The target is a YugN-like family protein from Cohnella.

Target sequence (residues named without a prefix): MLLDNTGLNGMRSDLGHLDESGDKLGFVRWQWEYRRATYDLKLHDRTNGQDYFLRITTRAIEGKLENPDAILEVEAVYIGRATFPHGLDYESPIPQPILNAATQRTQDLKKLLS

Starting antibody Fv (heavy chain H: and light chain L:, each numbered sequentially): VH: QVQLQESGPGLVKPSETLSLTCTVSGFPVSEYNLHWVRQAPGKGLEWLGVIYPSGRTNYNTPFTSRLTISVDTSKNQFSLKLSSVTAADTAVYYCAREDKQFLVHWGQGTLVTVSS VL: EIVLTQSPDFQSVTPKEKVTITCRASQSVRKFRHWYQQKPDQSPKLLIKHTSTLVSGIPSRFSGSGSGTDFTLTINSLEAEDAATYYCQQDFGSPDTFGQGTKLEIK

Backbone model:
Amino acid sequence: MLLDNTGLNGMRSDLGHLDESGDKLGFVRWQWEYRRATYDLKLHDRTNGQDYFLRITTRAIEGKLENPDAILEVEAVYIGRATFPHGLDYESPIPQPILNAATQRTQDLKKLLS
Amino acid sequence: QVQLQESGPGLVKPSETLSLTCTVSGFPVSEYNLHWVRQAPGKGLEWLGVIYPSGRTNYNTPFTSRLTISVDTSKNQFSLKLSSVTAADTAVYYCAREDKQFLVHWGQGTLVTVSS
Amino acid sequence: EIVLTQSPDFQSVTPKEKVTITCRASQSVRKFRHWYQQKPDQSPKLLIKHTSTLVSGIPSRFSGSGSGTDFTLTINSLEAEDAATYYCQQDFGSPDTFGQGTKLEIK
Repeated sequence: MLLDNTGLNGMRSDLGHLDESGDKLGFVRWQWEYRRATYDLKLHDRTNGQDYFLRITTRAIEGKLENPDAILEVEAVYIGRATFPHGLDYESPIPQPILNAATQRTQDLKKLLS
Repeated sequence: QVQLQESGPGLVKPSETLSLTCTVSGFPVSEYNLHWVRQAPGKGLEWLGVIYPSGRTNYNTPFTSRLTISVDTSKNQFSLKLSSVTAADTAVYYCAREDKQFLVHWGQGTLVTVSS
Repeated sequence: EIVLTQSPDFQSVTPKEKVTITCRASQSVRKFRHWYQQKPDQSPKLLIKHTSTLVSGIPSRFSGSGSGTDFTLTINSLEAEDAATYYCQQDFGSPDTFGQGTKLEIK
């Protein structure tokens, strides 16, 4: 599920600041491409026992992802049911408590990035 | 050599659609953030919008209902369409490319006059 | 939308004087604030990126500083060729925005 109204899309940060801000909220950065990284936050639904990821996708527009001064741009924000090891099921419904938590965490991140 | 050049009609009638093309060379149009910026005569710079490598766009708020930015990779061009124009849309229009985030590469600008 | 407000709108300046142009953002834009020079009938030219980093080929008399919501462009010893309009810009958040411009003229 794509989250379009977070205000994160198009925001820019250096890698060091984004890593620090994400770490404060429990996001973990993953890199599967040379110039793209995702920031994933696991959200557990105690009612159904399922895990969900809030995934923020980014692109390095300047510098390299090993350099804390690299500039990252947020491309999109997703929420989906977790599949092993780092996949998302975008088709499964998102429980409302999970969607509410994801929404709050995106706003918290936006505030920390400011 | 990175180059951008605007082209299109210099005169557009009110209520019609302003259509401009930016022809680029020295880089693939699909790999960069590409912008349109305008400047009314004697006024400041006004950012119109951007198209990303993904094909997604962001438009300045006053233009969200009237502006379309698109890419033609086969011609190495990107374009602007602004519908329902008025005299307030008279301006020099610039296309620009980001170079590692910054608007470093600009076209020369083209004046578009909206007049009856 | 992040609004940038420049000061002054216009300034007439004697050569070799120090010139300071200020820009205030409606919210923090961190380091993502830049300065452009535009001469008549020309495209804008990037001078300063990320608050204080001088672009290659720009004379060292130009400098930038600032933090939070306020940032400045300084020309330490004005040259006749510096007569132009100067714009601040932010690309921290979308949409990108420019200040209204500051026109410098030489006395």

All structures and mutation effects here are inferred from computational predictions, not measured.

## Design 1: Two serines

Problem: What does H:R56->S + L:G93->S do to the starting design?

Solution: The pair is computed to be favorable and gives the new running best. In CDR-H2, H:S56 gives up the arginine's hydrogen bond to the E75 backbone, while L:S93 in CDR-L3 begins to graze G7 and M11. These contacts do not readily explain the gain.

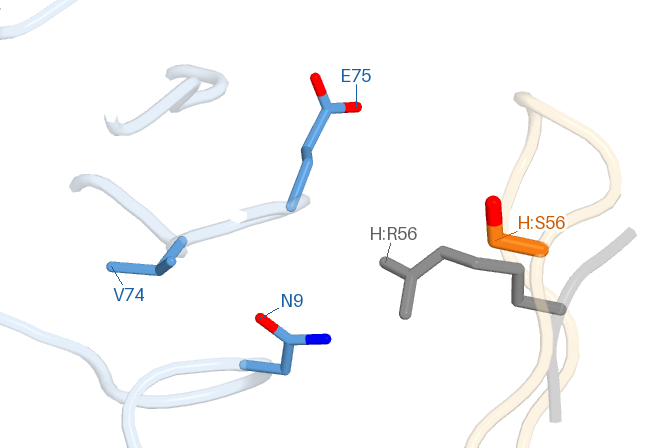
H:R56->S near target N9, V74 and E75, with the old side chain gray, the new one orange and target residues blue. In every panel, a dashed line is a polar contact in that particular model; only those that persist from model to model count as bonds in the text.

## Design 2: Along CDR-L3

Problem: How does L:D91->Q + L:F92->V + L:S94->L compare with design 1?

Solution: It scores far below. L:Q91 still lies against R12 but cannot form the aspartate's salt bridge. L:V92 keeps the backbone hydrogen bond to R12 yet loses the ring's packing against M11, R12, L113 and S114. Several heavy-chain contacts also disappear, and new ones, including L:L94 against G10, apparently cannot compensate.

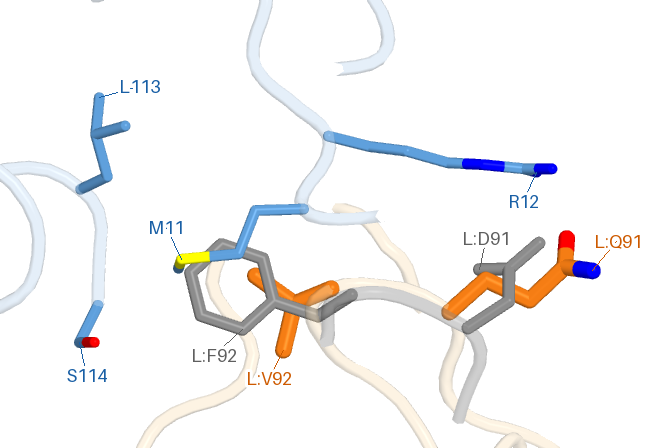
L:F92->V and L:D91->Q beside target M11, R12, L113 and S114.

## Design 3: Aspartates and hydroxyls

Problem: What follows from H:N33->D + H:Q101->S + L:S93->D + L:S94->T?

Solution: The set is predicted to be advantageous and is carried forward. In CDR-H1, H:D33 trades hydrogen bonds with R59 and E73 for salt bridges with R12 and R59, though it sits near the negative E73. L:D93 pairs with K110 and rests on M11. These gains may outweigh the loss of H:Q101's contacts with R12 and I61, while L:T94 remains peripheral.

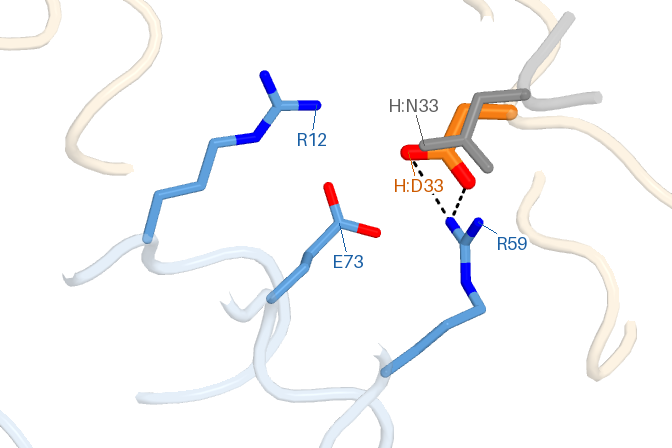
H:N33->D among target R12, R59 and E73.

## Design 4: Neutral polar side chains

Problem: Where does H:D33->N + H:S54->N + L:D93->S rank?

Solution: It scores above design 3 and becomes the running best. Both aspartates revert, giving up their salt bridges, and H:N33 again hydrogen-bonds to R59 and E73. A neutral amide may suit this oppositely charged pair better than an acid does. H:N54 only brushes E75, but CDR-H3 also engages: H:K100 meets E62, and H:S101 contacts R12 and I61. No single mutation can take the credit.

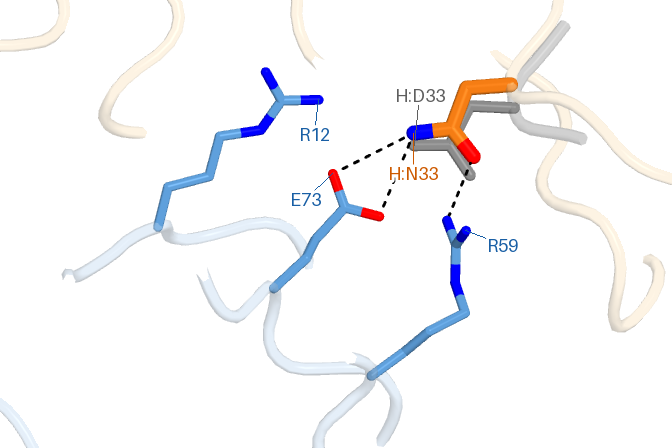
H:D33->N among target R12, R59 and E73.

## Design 5: Across four loops

Problem: What happens with H:N33->S + H:P53->S + H:K100->T + L:F92->D?

Solution: This is predicted to be severely damaging, so design 4 stays. The complex cannot be modelled reliably, leaving the new contacts unknown. Plausible costs include replacing the ring beside hydrophobic M11 and L113 with a charge, and altering the heavy-chain partners of R59, E62 and E73.

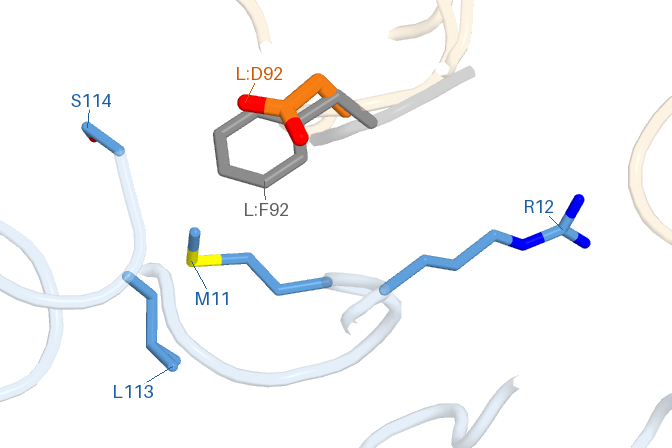
L:F92->D laid onto the earlier design's pose, near target M11, R12, L113 and S114.

## Design 6: Three charged positions

Problem: How does H:K100->R + L:R30->A + L:D91->G fare?

Solution: A much weaker binder than design 4 is expected. H:R100 still rests against E62, but L:A30 in CDR-L1 loses the salt bridge to D14 and the packing on H17. L:G91 offers R12 only a backbone hydrogen bond. L:D96 takes up a salt bridge with R12, apparently too little to offset the losses.

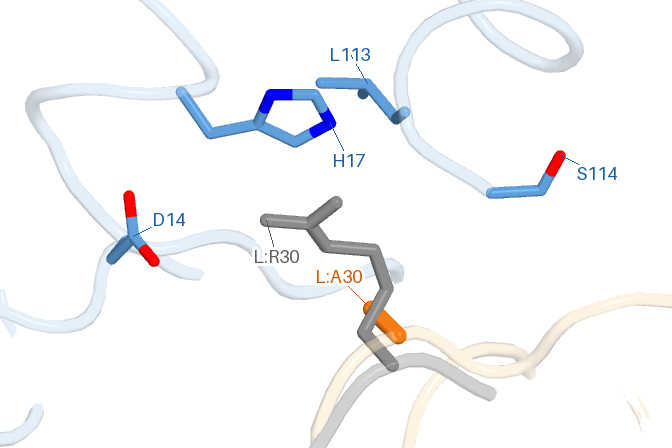
L:R30->A beside target D14, H17, L113 and S114.

## Design 7: Rings at the rim

Problem: What is the effect of H:F102->Y + L:S28->H + L:S93->F?

Solution: It is computed to be strongly unfavorable. All three original residues touch the target only lightly. L:F93 now packs against M11, L:H28 still skims S114, and H:Y102 makes no lasting contact. Meanwhile H:S101 loses I61 and E62, and L:R30 loses its packing on S114, suggesting that bulk at the rim disturbs the fit elsewhere.

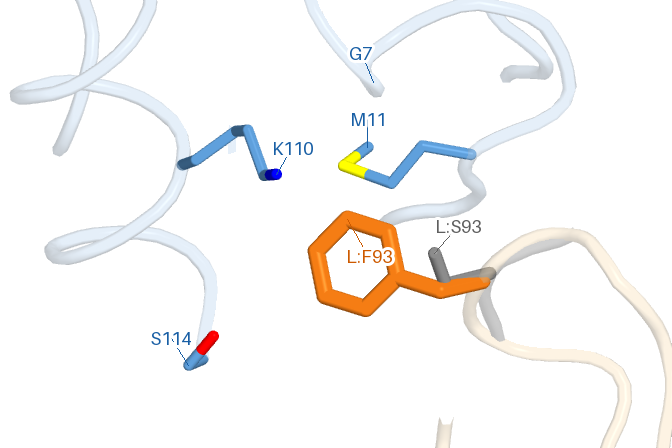
L:S93->F near target G7, M11, K110 and S114.

## Design 8: A heavy-chain pair

Problem: Does H:N58->Q + H:K100->T score above or below the running best?

Solution: Below, so design 4 remains. H:T100 lies against E62 as the lysine does, and H:Q58 keeps a faint contact with N9 but not G10. Losing a positive charge near E62 might matter, but the contacts change too little to settle the cause.

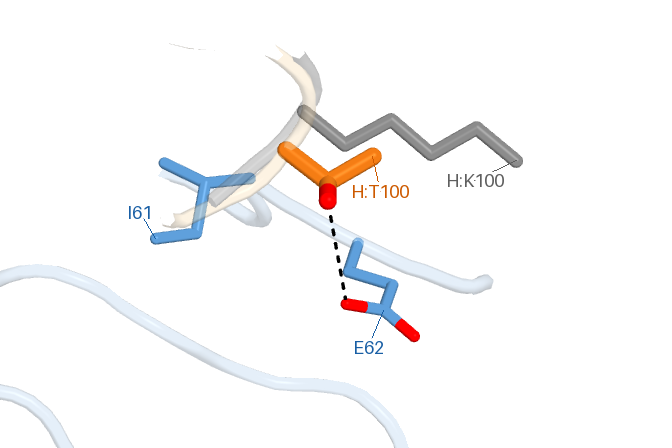
H:K100->T beside target I61 and E62.

## Design 9: Changing sizes

Problem: What comes of H:N33->G + L:D91->W + L:S93->L?

Solution: The design scores far below the running best, with no dependable placement on the target. Glycine has no side chain to hydrogen-bond with R59 and E73, and tryptophan puts a large neutral ring where an acid pairs with R12. Either could contribute, as could the leucine.

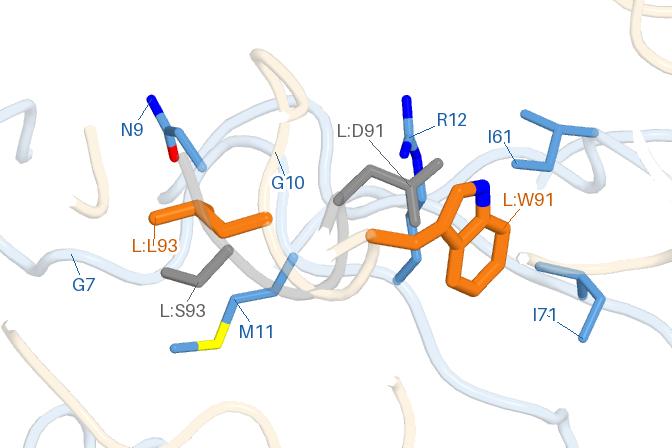
L:D91->W and L:S93->L with target residues including G7, M11, R12 and I71.

## Design 10: Lysine, serine and isoleucine

Problem: How does H:N33->K + L:Q27->S + L:S93->I perform?

Solution: It is predicted to be highly damaging. H:K33 forms a salt bridge with E73, but loses the R59 hydrogen bond and brings positive charge close to R12, which may cost more than the bridge returns. L:I93 gains packing on M11 and L:S27 drops a faint S114 contact, while H:P53 and H:K100 lose their packing.

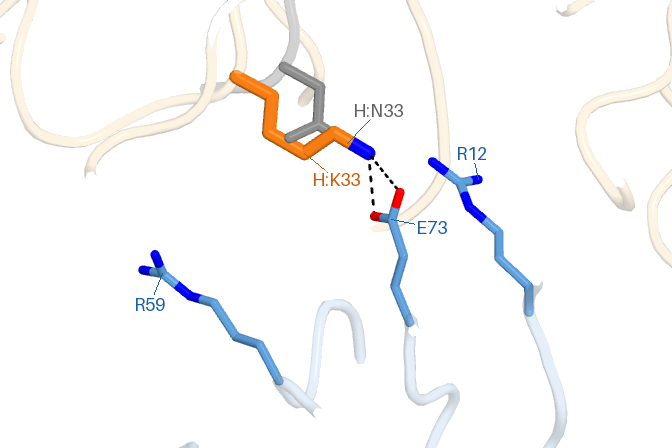
H:N33->K among target R12, R59 and E73.

## Design 11: Redistributing aromatics

Problem: Where does H:Y52->H + L:K31->Y + L:F32->E + L:S93->Y land?

Solution: It is expected to be a far weaker binder than design 4, and its position on the target is uncertain. In the running best, L:F32 lies across R12, S13 and I71, L:K31 also touches I71, and H:Y52 meets E73. Glutamate probably replaces the flat ring of L:F32 poorly, though its effect is not isolated.

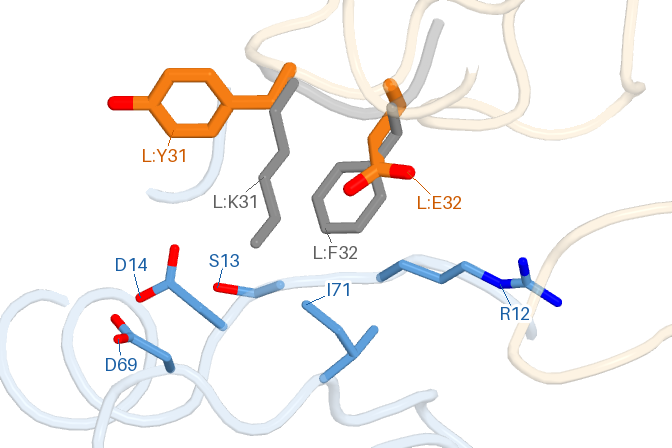
L:F32->E and L:K31->Y laid onto the earlier design's pose, near target R12, S13, D14, D69 and I71.

## Design 12: CDR-H2 and CDR-L3

Problem: What does H:P53->W + H:N58->T + L:F92->I do?

Solution: The combination is computed to be very unfavorable and yields no trustworthy complex. Tryptophan may crowd the spot where compact H:P53 meets R59. Isoleucine, although hydrophobic, may miss the broad packing of L:F92, as valine does in design 2.

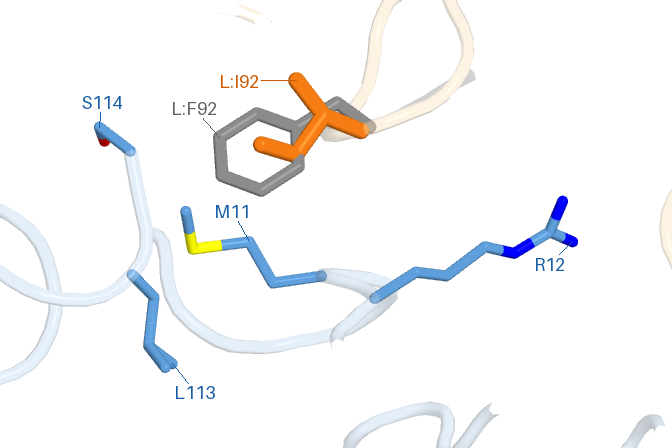
L:F92->I beside target M11, R12, L113 and S114.

## Design 13: Threonines, arginine and tyrosine

Problem: How does H:N54->T + H:K100->R + L:R30->T + L:F32->Y rank?

Solution: It scores far below the running best. With no reliable binding geometry, only the old contacts offer clues. Threonine lacks the length and charge with which L:R30 reaches D14, but the conservative-looking swaps at H:K100 and L:F32 cannot be assumed harmless.

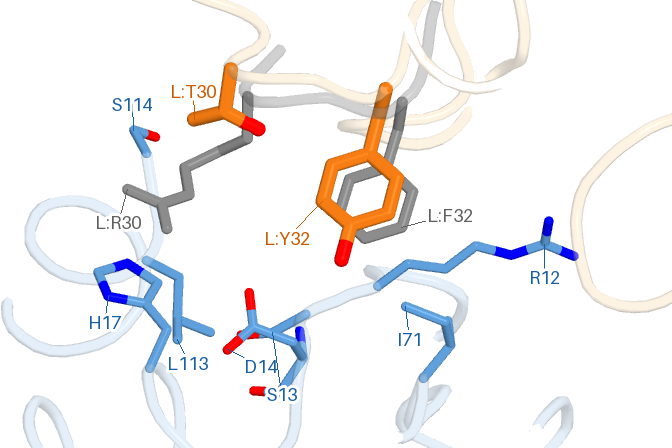
L:F32->Y and L:R30->T laid onto the earlier design's pose, with target residues including R12, D14, H17 and I71.

## Design 14: Aromatics in CDR-L1

Problem: What results from H:Y52->L + L:R30->Y + L:F32->W + L:S93->G?

Solution: The mutations are predicted to be very damaging, and the docking is unresolved. Tyrosine cannot keep the D14 salt bridge, and tryptophan may be too large for the space L:F32 fills. The design also removes the ring against E73 and the serine beside M11.

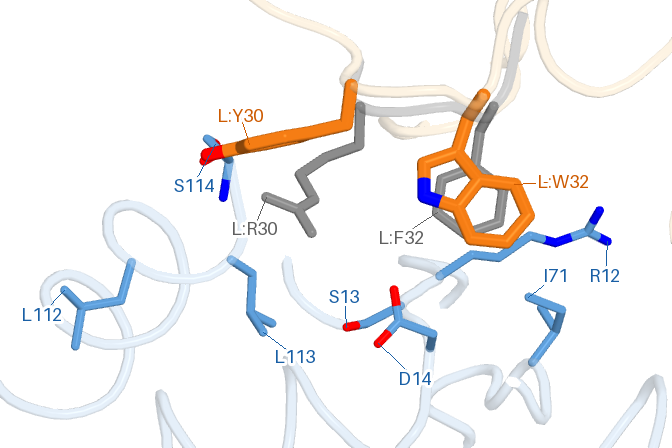
L:F32->W and L:R30->Y laid onto the earlier design's pose, with target residues including R12, D14, I71 and S114.

## Design 15: Around I61 and I71

Problem: How does H:Y52->H + H:S101->I + L:F32->R + L:H50->L compare with design 4?

Solution: It is expected to be a much weaker binder, and no convincing arrangement emerges. Isoleucine lacks the hydroxyl of H:S101, which hydrogen-bonds to E62, and L:R32 would put positive charge beside R12. Both are possible causes, inseparable from the other two mutations.

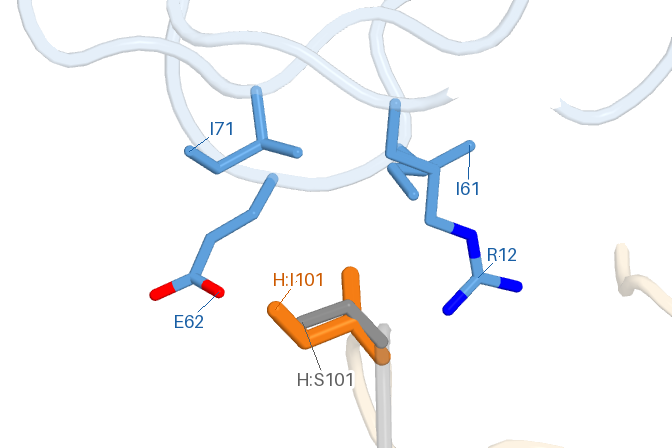
H:S101->I near target R12, I61, E62 and I71.

## Design 16: Two lysines and a leucine

Problem: What about H:Y52->K + L:R30->L + L:D91->K?

Solution: This is computed to be strongly unfavorable against the running best. L:K91 still contacts R12, but a salt bridge becomes a meeting of like charges. L:L30 loses D14 and H17, and H:K52 only skims E73, where the tyrosine packs. Poorer charge matching is a likely explanation.

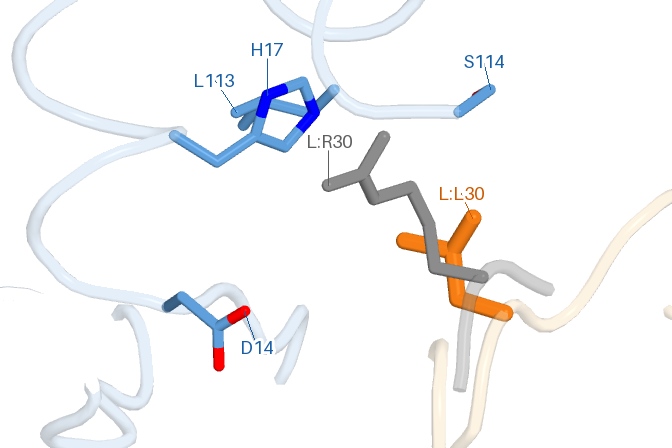
L:R30->L beside target D14, H17, L113 and S114.

## What the predictions favor

Design 4 is the best overall and scores far above the start. It carries H:S54->N + H:R56->S + H:Q101->S + L:G93->S + L:S94->T.

Final sequence: VH: QVQLQESGPGLVKPSETLSLTCTVSGFPVSEYNLHWVRQAPGKGLEWLGVIYPNGSTNYNTPFTSRLTISVDTSKNQFSLKLSSVTAADTAVYYCAREDKSFLVHWGQGTLVTVSS VL: EIVLTQSPDFQSVTPKEKVTITCRASQSVRKFRHWYQQKPDQSPKLLIKHTSTLVSGIPSRFSGSGSGTDFTLTINSLEAEDAATYYCQQDFSTPDTFGQGTKLEIK

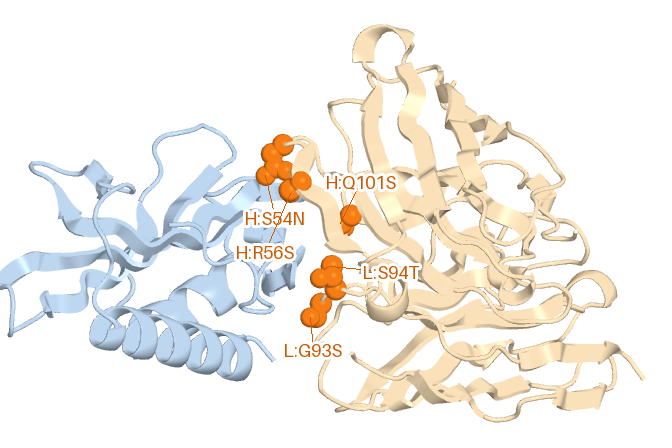
The final complex, with the target pale blue, the binder pale orange and side chains that differ from the start as orange spheres.

The confidently modelled interface centers on target R12. The predictions favor surrounding it with acids at L:D91 and H:E98, phenylalanine rings at L:F32 and L:F92, and backbone hydrogen bonds from L:F92 and H:S101. The two rings also cover hydrophobic M11, I71 and L113.

Around that center, they favor a neutral amide at H:N33 between R59 and E73, a long positive side chain at L:R30 for D14, and a small hydroxyl at H:S101 with H:K100 alongside for E62. H:Y52, H:P53 and L:K31 supply packing against E73, R59 and I71, respectively.

Because the mutations come in groups, the cautions reflect patterns rather than isolated effects. The predictions favor avoiding positive charge near R12, loss of the L:D91 or L:R30 salt bridges, and replacement of either phenylalanine. They also favor keeping L:S93 small, since every design with a bulky residue there scores far lower, even when it gains packing on M11.